Mutational analysis of a minibinder against Legionellales thioredoxin

The target is thioredoxin from Legionellales, with the sequence: MLFLTESNFDEVVHSTECLLIEFSAAWCGPCKAYEQVLAACEKAFPNFTFAQIDIEEEFGLAEEFQVRSVPATMIIRNSVVVCMETGALTQSALTELLEQASLLDVSQLPR

The starting design is a 64-residue minibinder: PFRHKRLARGAIRYLQEKYGLSDEEAEEFFDKAIEELEANGLDSIESIAIFVQLIIEYIKRLNQ

Folding the sequences together gives this model.
Amino acid sequence: MLFLTESNFDEVVHSTECLLIEFSAAWCGPCKAYEQVLAACEKAFPNFTFAQIDIEEEFGLAEEFQVRSVPATMIIRNSVVVCMETGALTQSALTELLEQASLLDVSQLPR
Amino acid sequence: PFRHKRLARGAIRYLQEKYGLSDEEAEEFFDKAIEELEANGLDSIESIAIFVQLIIEYIKRLNQ
């Protein structure tokens, strides 16, 4: 899993067609269990880049996206946020979101 | 001011590649779309979808 920081965020987001970001923290027990779900989905969706932001080390990124609790999941297609969820998702729920996100054309989203 | 210009920069880069915009066109369209979002008080992360739609409209008018 890739770590995003202020220094690499723009490059990764701008160059990545399918991106999932977990917001996490070292003190977050539920984040550790959720990362097993993320690992399983990463294997199932090799076209997605899975990344993590540590909200304690990357305060500016956490503030920009208004992340108030962890874990949180943000799915980005071509720099457009298409999903933002708080809490640990089940593997089936996350799989469904990734399937739906894989099908999106962000140049054709409804108004 | 619009809070998510970093995402908007990525979105315009994607659209520039997809539709063949020059760097000058991309910058002009970026500035115009951001001004429109700010004028309408649209500053949420969901407004990136609106940003994309504005860029698409500008591209369509460019090709007319």

All structures and outcomes are computed rather than measured, with each effect taken from a comparison of predicted interfaces.

1. R6Y makes computed binding go down sharply. In the starting design, R6 in the binder's first helix forms salt bridges with target E6, D10 and E64 and rests against target F9. The variant has no reliable bound arrangement, so its contacts cannot be described. Tyrosine is uncharged and probably cannot replace arginine at this acidic patch. The starting design remains the parent sequence.

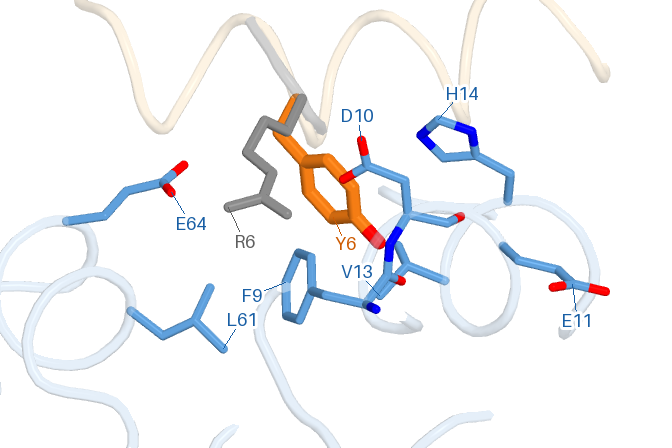
R6Y overlaid on the earlier design's pose near target F9, D10, H14 and E64, with the old side chain in gray, the new one in orange and target residues in blue. The close-ups each come from a single predicted structure, whose polar contacts are dashed; the description keeps to bonds found in a majority of the models.

2. K60E comes out ahead in the prediction. K60, in the binder's third helix, has no persistent contact with the target, while E60 just reaches target R111. Reversing the charge near an arginine may replace repulsion with attraction, although so marginal a contact is only a partial explanation. Elsewhere, binder R3 and H4 gain hydrogen bonds to target E64, and binder K18 loses its polar contacts with target D105 and S107. K60E is carried forward.

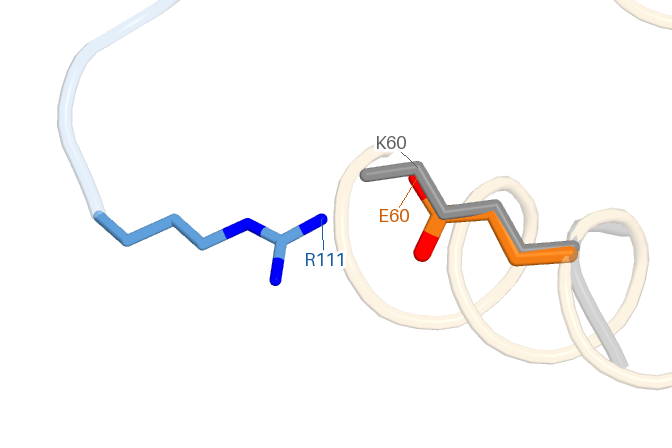
K60E shown with target R111.

3. With H4F+G10F, predicted affinity increases. In the binder's N-terminal loop, H4 hydrogen-bonds to target E64, whereas F4 gives up that bond and lies against target F65 and Q66. In the first helix, G10 offers only a backbone hydrogen bond to target H14, while F10 places a ring against target F9, D10, V13 and S79. Binder L7 also gains contact with target V81. Covering more nonpolar surface is a plausible source of the gain, but this variant does not separate the two mutations. Both enter the parent sequence.

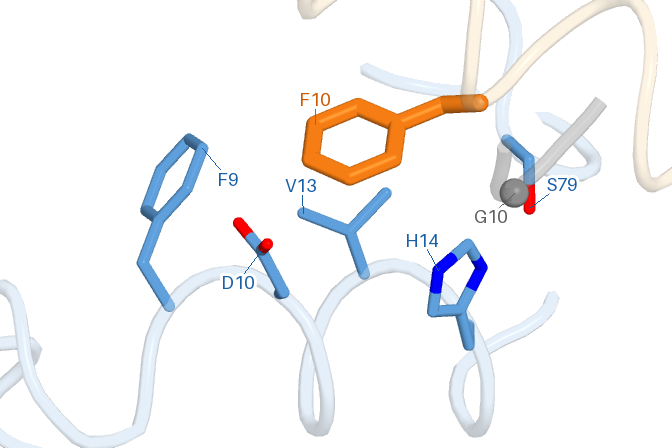
G10F shown with target F9, D10, V13, H14 and S79.

4. R6N+A11E falls far behind the parent sequence in the prediction. In the parent's first helix, R6 pairs with target E6, D10 and E64, and A11 shares a backbone hydrogen bond with target S79. The variant cannot be placed on the target with confidence. Removing a positive charge and adding a negative one probably suits the acidic surface poorly, though the share of each mutation is unknown. Neither is kept.

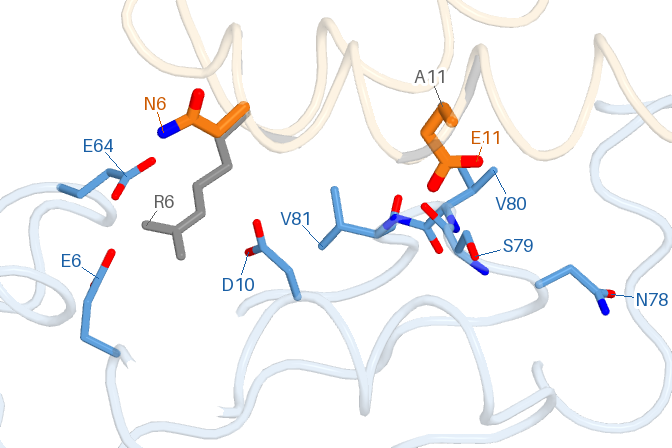
R6N+A11E overlaid on the earlier design's pose, with target E6, D10, E64 and N78 to V81.

5. A49L makes computed binding go up by a large margin. A49, in the third helix, only grazes target L109. The longer leucine sits against both V82 and L109 of the target, and binder Q53 also comes into contact with L109. The branched aliphatic side chain appears to fill a hydrophobic space between a target strand and the C-terminal loop that alanine leaves open. A49L joins the parent sequence.

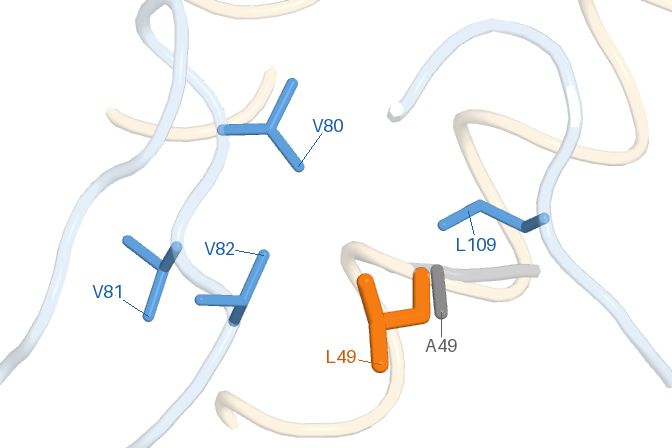
A49L shown with target V80, V81, V82 and L109.

6. For F4Y+L49I, predicted affinity increases. Y4 preserves the ring's contacts with target F65 and Q66 and adds a hydrogen bond to Q66. I49 touches target V82 and L109, as leucine does. Binder L15 and Y19 also gain contacts with target S107, and binder Q53 with target R111. The added hydrogen bond or a closer fit of isoleucine could each contribute, so neither mutation can be credited alone. Both are carried forward.

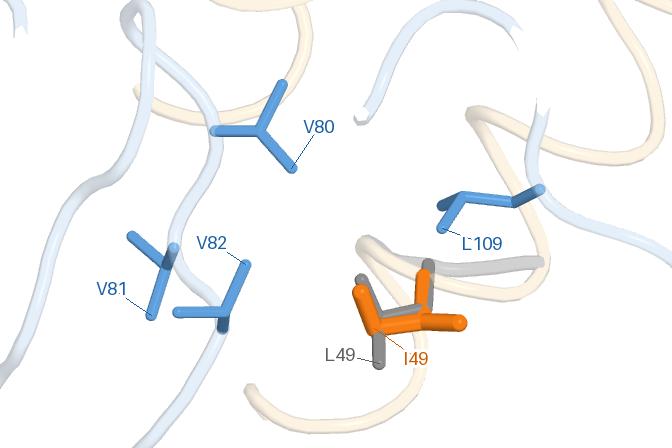
L49I shown with target V80, V81, V82 and L109.

7. I48E produces a large decrease in predicted affinity. I48, in the third helix, lies at the edge of contact with target V80 and V81. E48 sits more directly against V80, but this puts a carboxylate beside a nonpolar side chain, where losing its surrounding water is probably costly. The hydrogen bond from binder R3 to target Q66 also disappears, as does the contact of binder F10 with target S79. The parent sequence keeps I48.

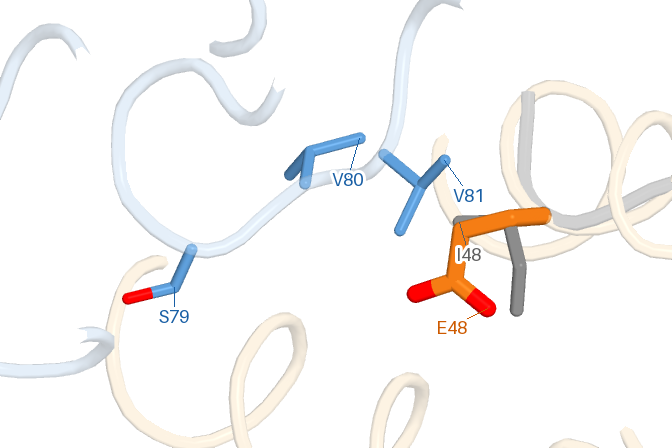
I48E shown with target S79, V80 and V81.

8. With I49Y, computed binding goes down steeply. I49 reaches both V82 and L109 of the target, while Y49 retains only V82. The long, flat ring with its polar hydroxyl seems to fit this space less well than leucine or isoleucine, suggesting that shape matters here as well as size. I49 is retained.

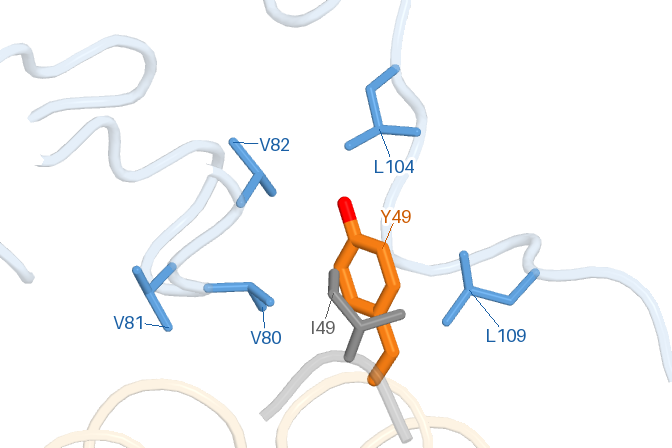
I49Y shown with target V80, V81, V82, L104 and L109.

9. L15F+I48V comes out far behind in the prediction. In the parent sequence, L15 in the first helix rests on target S107, and I48 lightly brushes target V80 and V81. No dependable pose emerges for the variant. The larger ring may crowd its surroundings, or the shorter valine may leave a gap, but the contacts cannot settle the cause. Both mutations are dropped.

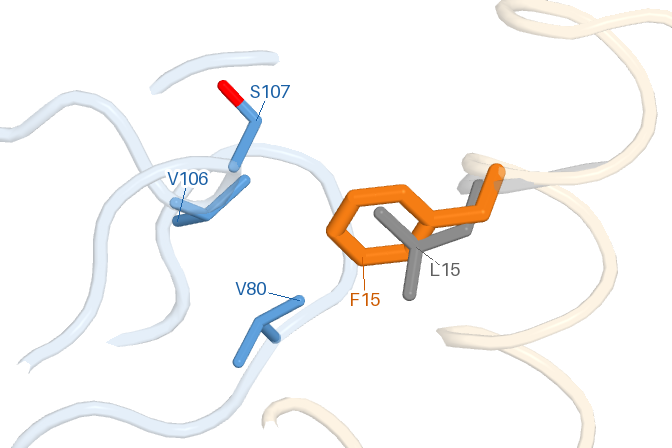
L15F shown with target V80, V106 and S107.

10. F10G, a return to the starting residue, decreases predicted affinity. F10 covers target F9, D10, V13, H14 and S79, whereas glycine keeps only a faint contact with S79. Binder R6 and L7 pick up contacts with target F9 without making up the difference. This single mutation shows that phenylalanine contributes in its own right, probably by covering the patch and perhaps by supporting the helix better than flexible glycine. F10 stays.

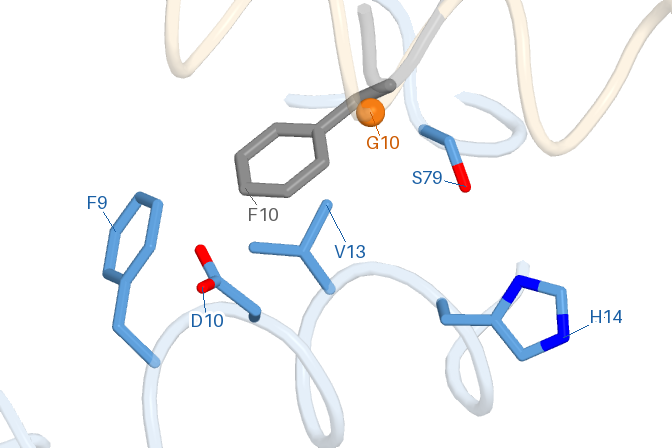
F10G shown with target F9, D10, V13, H14 and S79.

11. Y4N+K18Y sends computed binding far down. Y4 lies against target F65 and hydrogen-bonds to Q66, while the smaller N4 only skims target E64 and Q66. In the first helix, Y18 contacts target S107 as K18 does, but binder L15 and Y19 no longer rest against that serine. Loss of the ring at position 4 is a likely cause, although the disturbance around S107 may also matter. The parent sequence is unchanged.

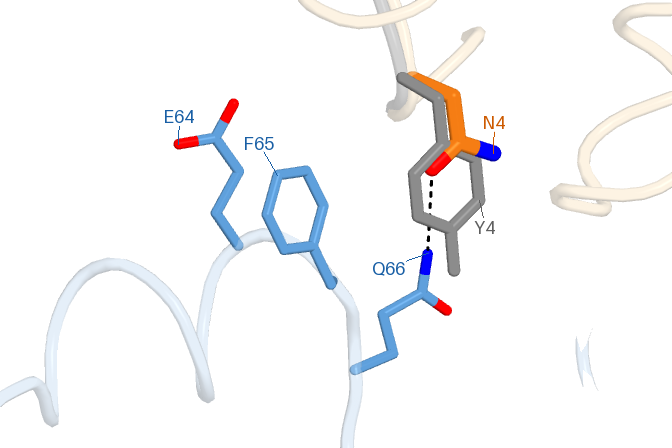
Y4N shown with target E64, F65 and Q66.

12. For L7V+A11T, predicted affinity decreases greatly. In the parent's first helix, L7 contacts target F65 and V81, and A11 lies just within reach of target S79 and V80. The variant binds in a different pose in the model, with V7 along target V81 to M84 and T11 marginally touching V80 and V81. Both new residues branch close to the backbone, which tends to suit helices less well and may disturb the original fit. Their effects are not separated, and neither is carried forward.

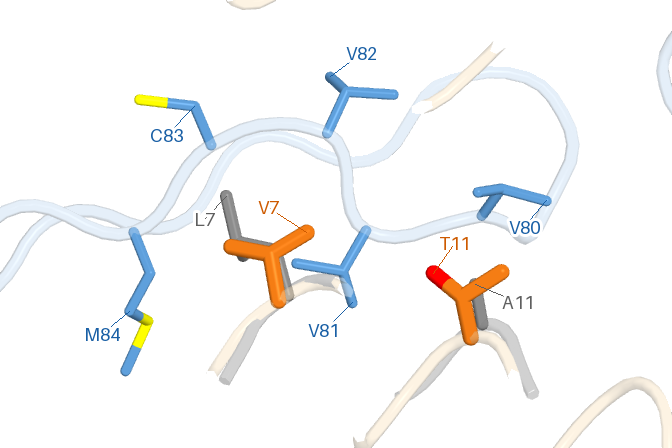
L7V+A11T with the old binder overlaid on the new pose, alongside target V80 to M84.

13. R13T+Y14Q ends up far behind in the prediction. In the parent's first helix, R13 lies against target H14 and hydrogen-bonds to it, while Y14 contacts target N78 and V106. The placement of the variant is too uncertain to assign new contacts. The smaller side chains may fail to reach these partners, but either mutation could be responsible. R13 and Y14 are kept.

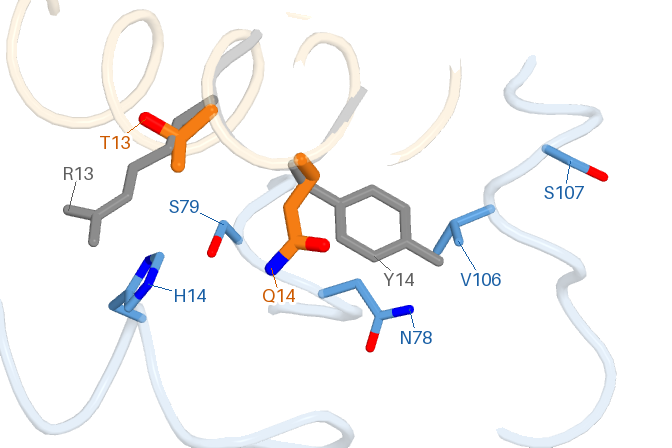
R13T+Y14Q shown with target H14, N78, S79, V106 and S107.

14. K18E leaves computed binding essentially unchanged. K18 touches target S107, and E18 has no lasting contact with the target. Since both the lost contact and the reversed charge are tolerated, the lysine appears to add little to this interface. The parent sequence continues with K18.

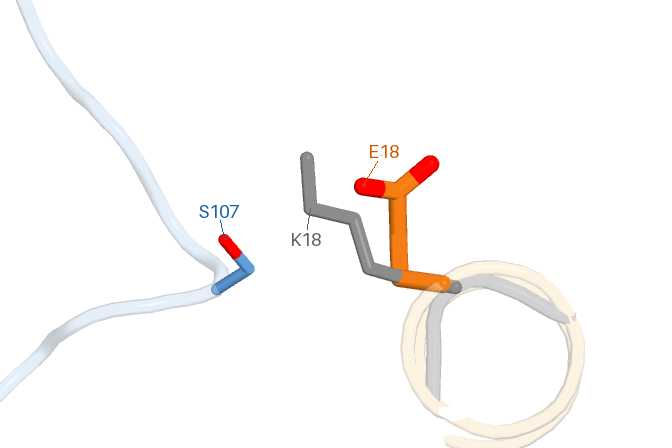
K18E shown with target S107.

15. With R13E+I49F, predicted affinity decreases sharply. E13 still hydrogen-bonds to target H14 but no longer lies against it as R13 does. F49 loses the contacts that isoleucine makes with target V82 and L109. Target R111 also loses its side-chain contact with binder Q53 and its salt bridge with binder E57. A poor fit of the ring at position 49 would agree with I49Y, though R13E may add to the loss. Neither mutation is adopted.

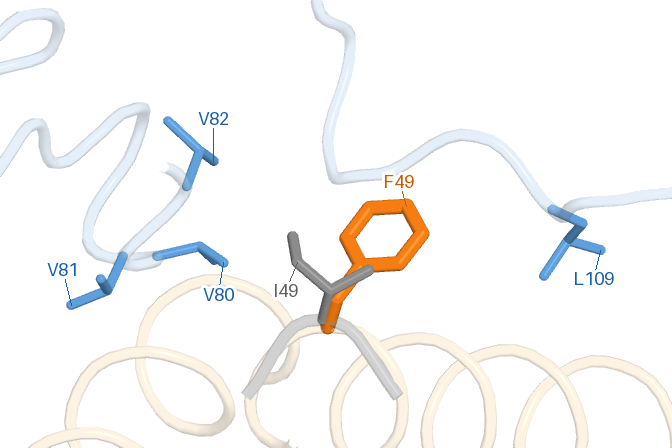
I49F shown with target V80, V81, V82 and L109.

16. L54A comes out behind in the prediction. L54, in the third helix, makes only glancing contact with target R111, and A54 makes none that persists. Binder Q53 no longer rests against R111, and the salt bridge from binder E57 is lost. Leucine may therefore act indirectly, holding this part of the helix where its neighbours can reach the target. L54 is retained.

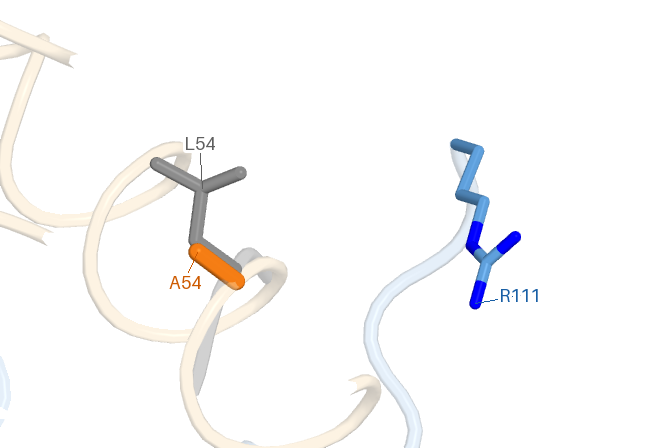
L54A shown with target R111.

The best design overall is variant 6, which carries H4Y+G10F+A49I+K60E relative to the start. It comes out far ahead of the starting design in the prediction, and its interface is modelled with confidence.

Its sequence is: PFRYKRLARFAIRYLQEKYGLSDEEAEEFFDKAIEELEANGLDSIESIIIFVQLIIEYIERLNQ

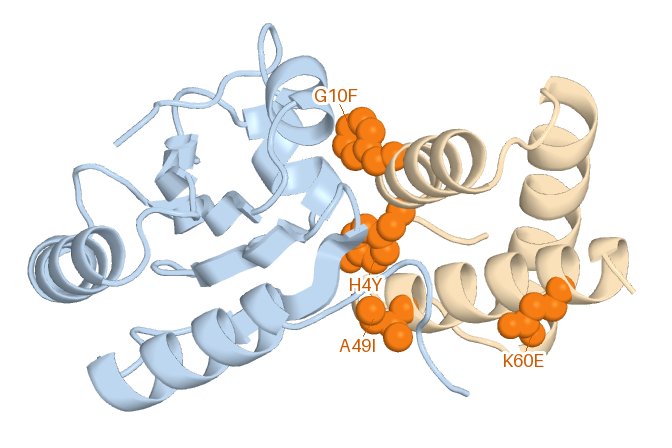
The final complex, with the target in pale blue, the binder in pale orange and the side chains that differ from the start as orange spheres.

Against this target, the predictions favor a binder that combines fitted nonpolar side chains with complementary charges. Binder position 49 does best with a branched aliphatic residue, isoleucine or leucine, against target V82 and L109. Position 10 benefits from phenylalanine over target F9, V13 and H14, and position 6 calls for arginine facing target E6, D10 and E64. An aromatic residue at position 4, beside target F65 and Q66, also appears favorable, as does keeping binder L7, A11, R13, Y14 and L15, though this evidence comes only from paired mutations. Near target R111, the favored binder has glutamate at position 60, keeps L54 and preserves the contacts of Q53 and E57. Position 18 accepts either lysine or glutamate.

The predictions disfavor removing the positive charge at binder position 6, placing an acid at position 48 beside the target's valines, and leaving position 10 without a side chain. At position 49, alanine appears too small and aromatic rings appear to fit poorly. Residues with little direct contact, such as binder I48 and L54, can still matter for predicted affinity.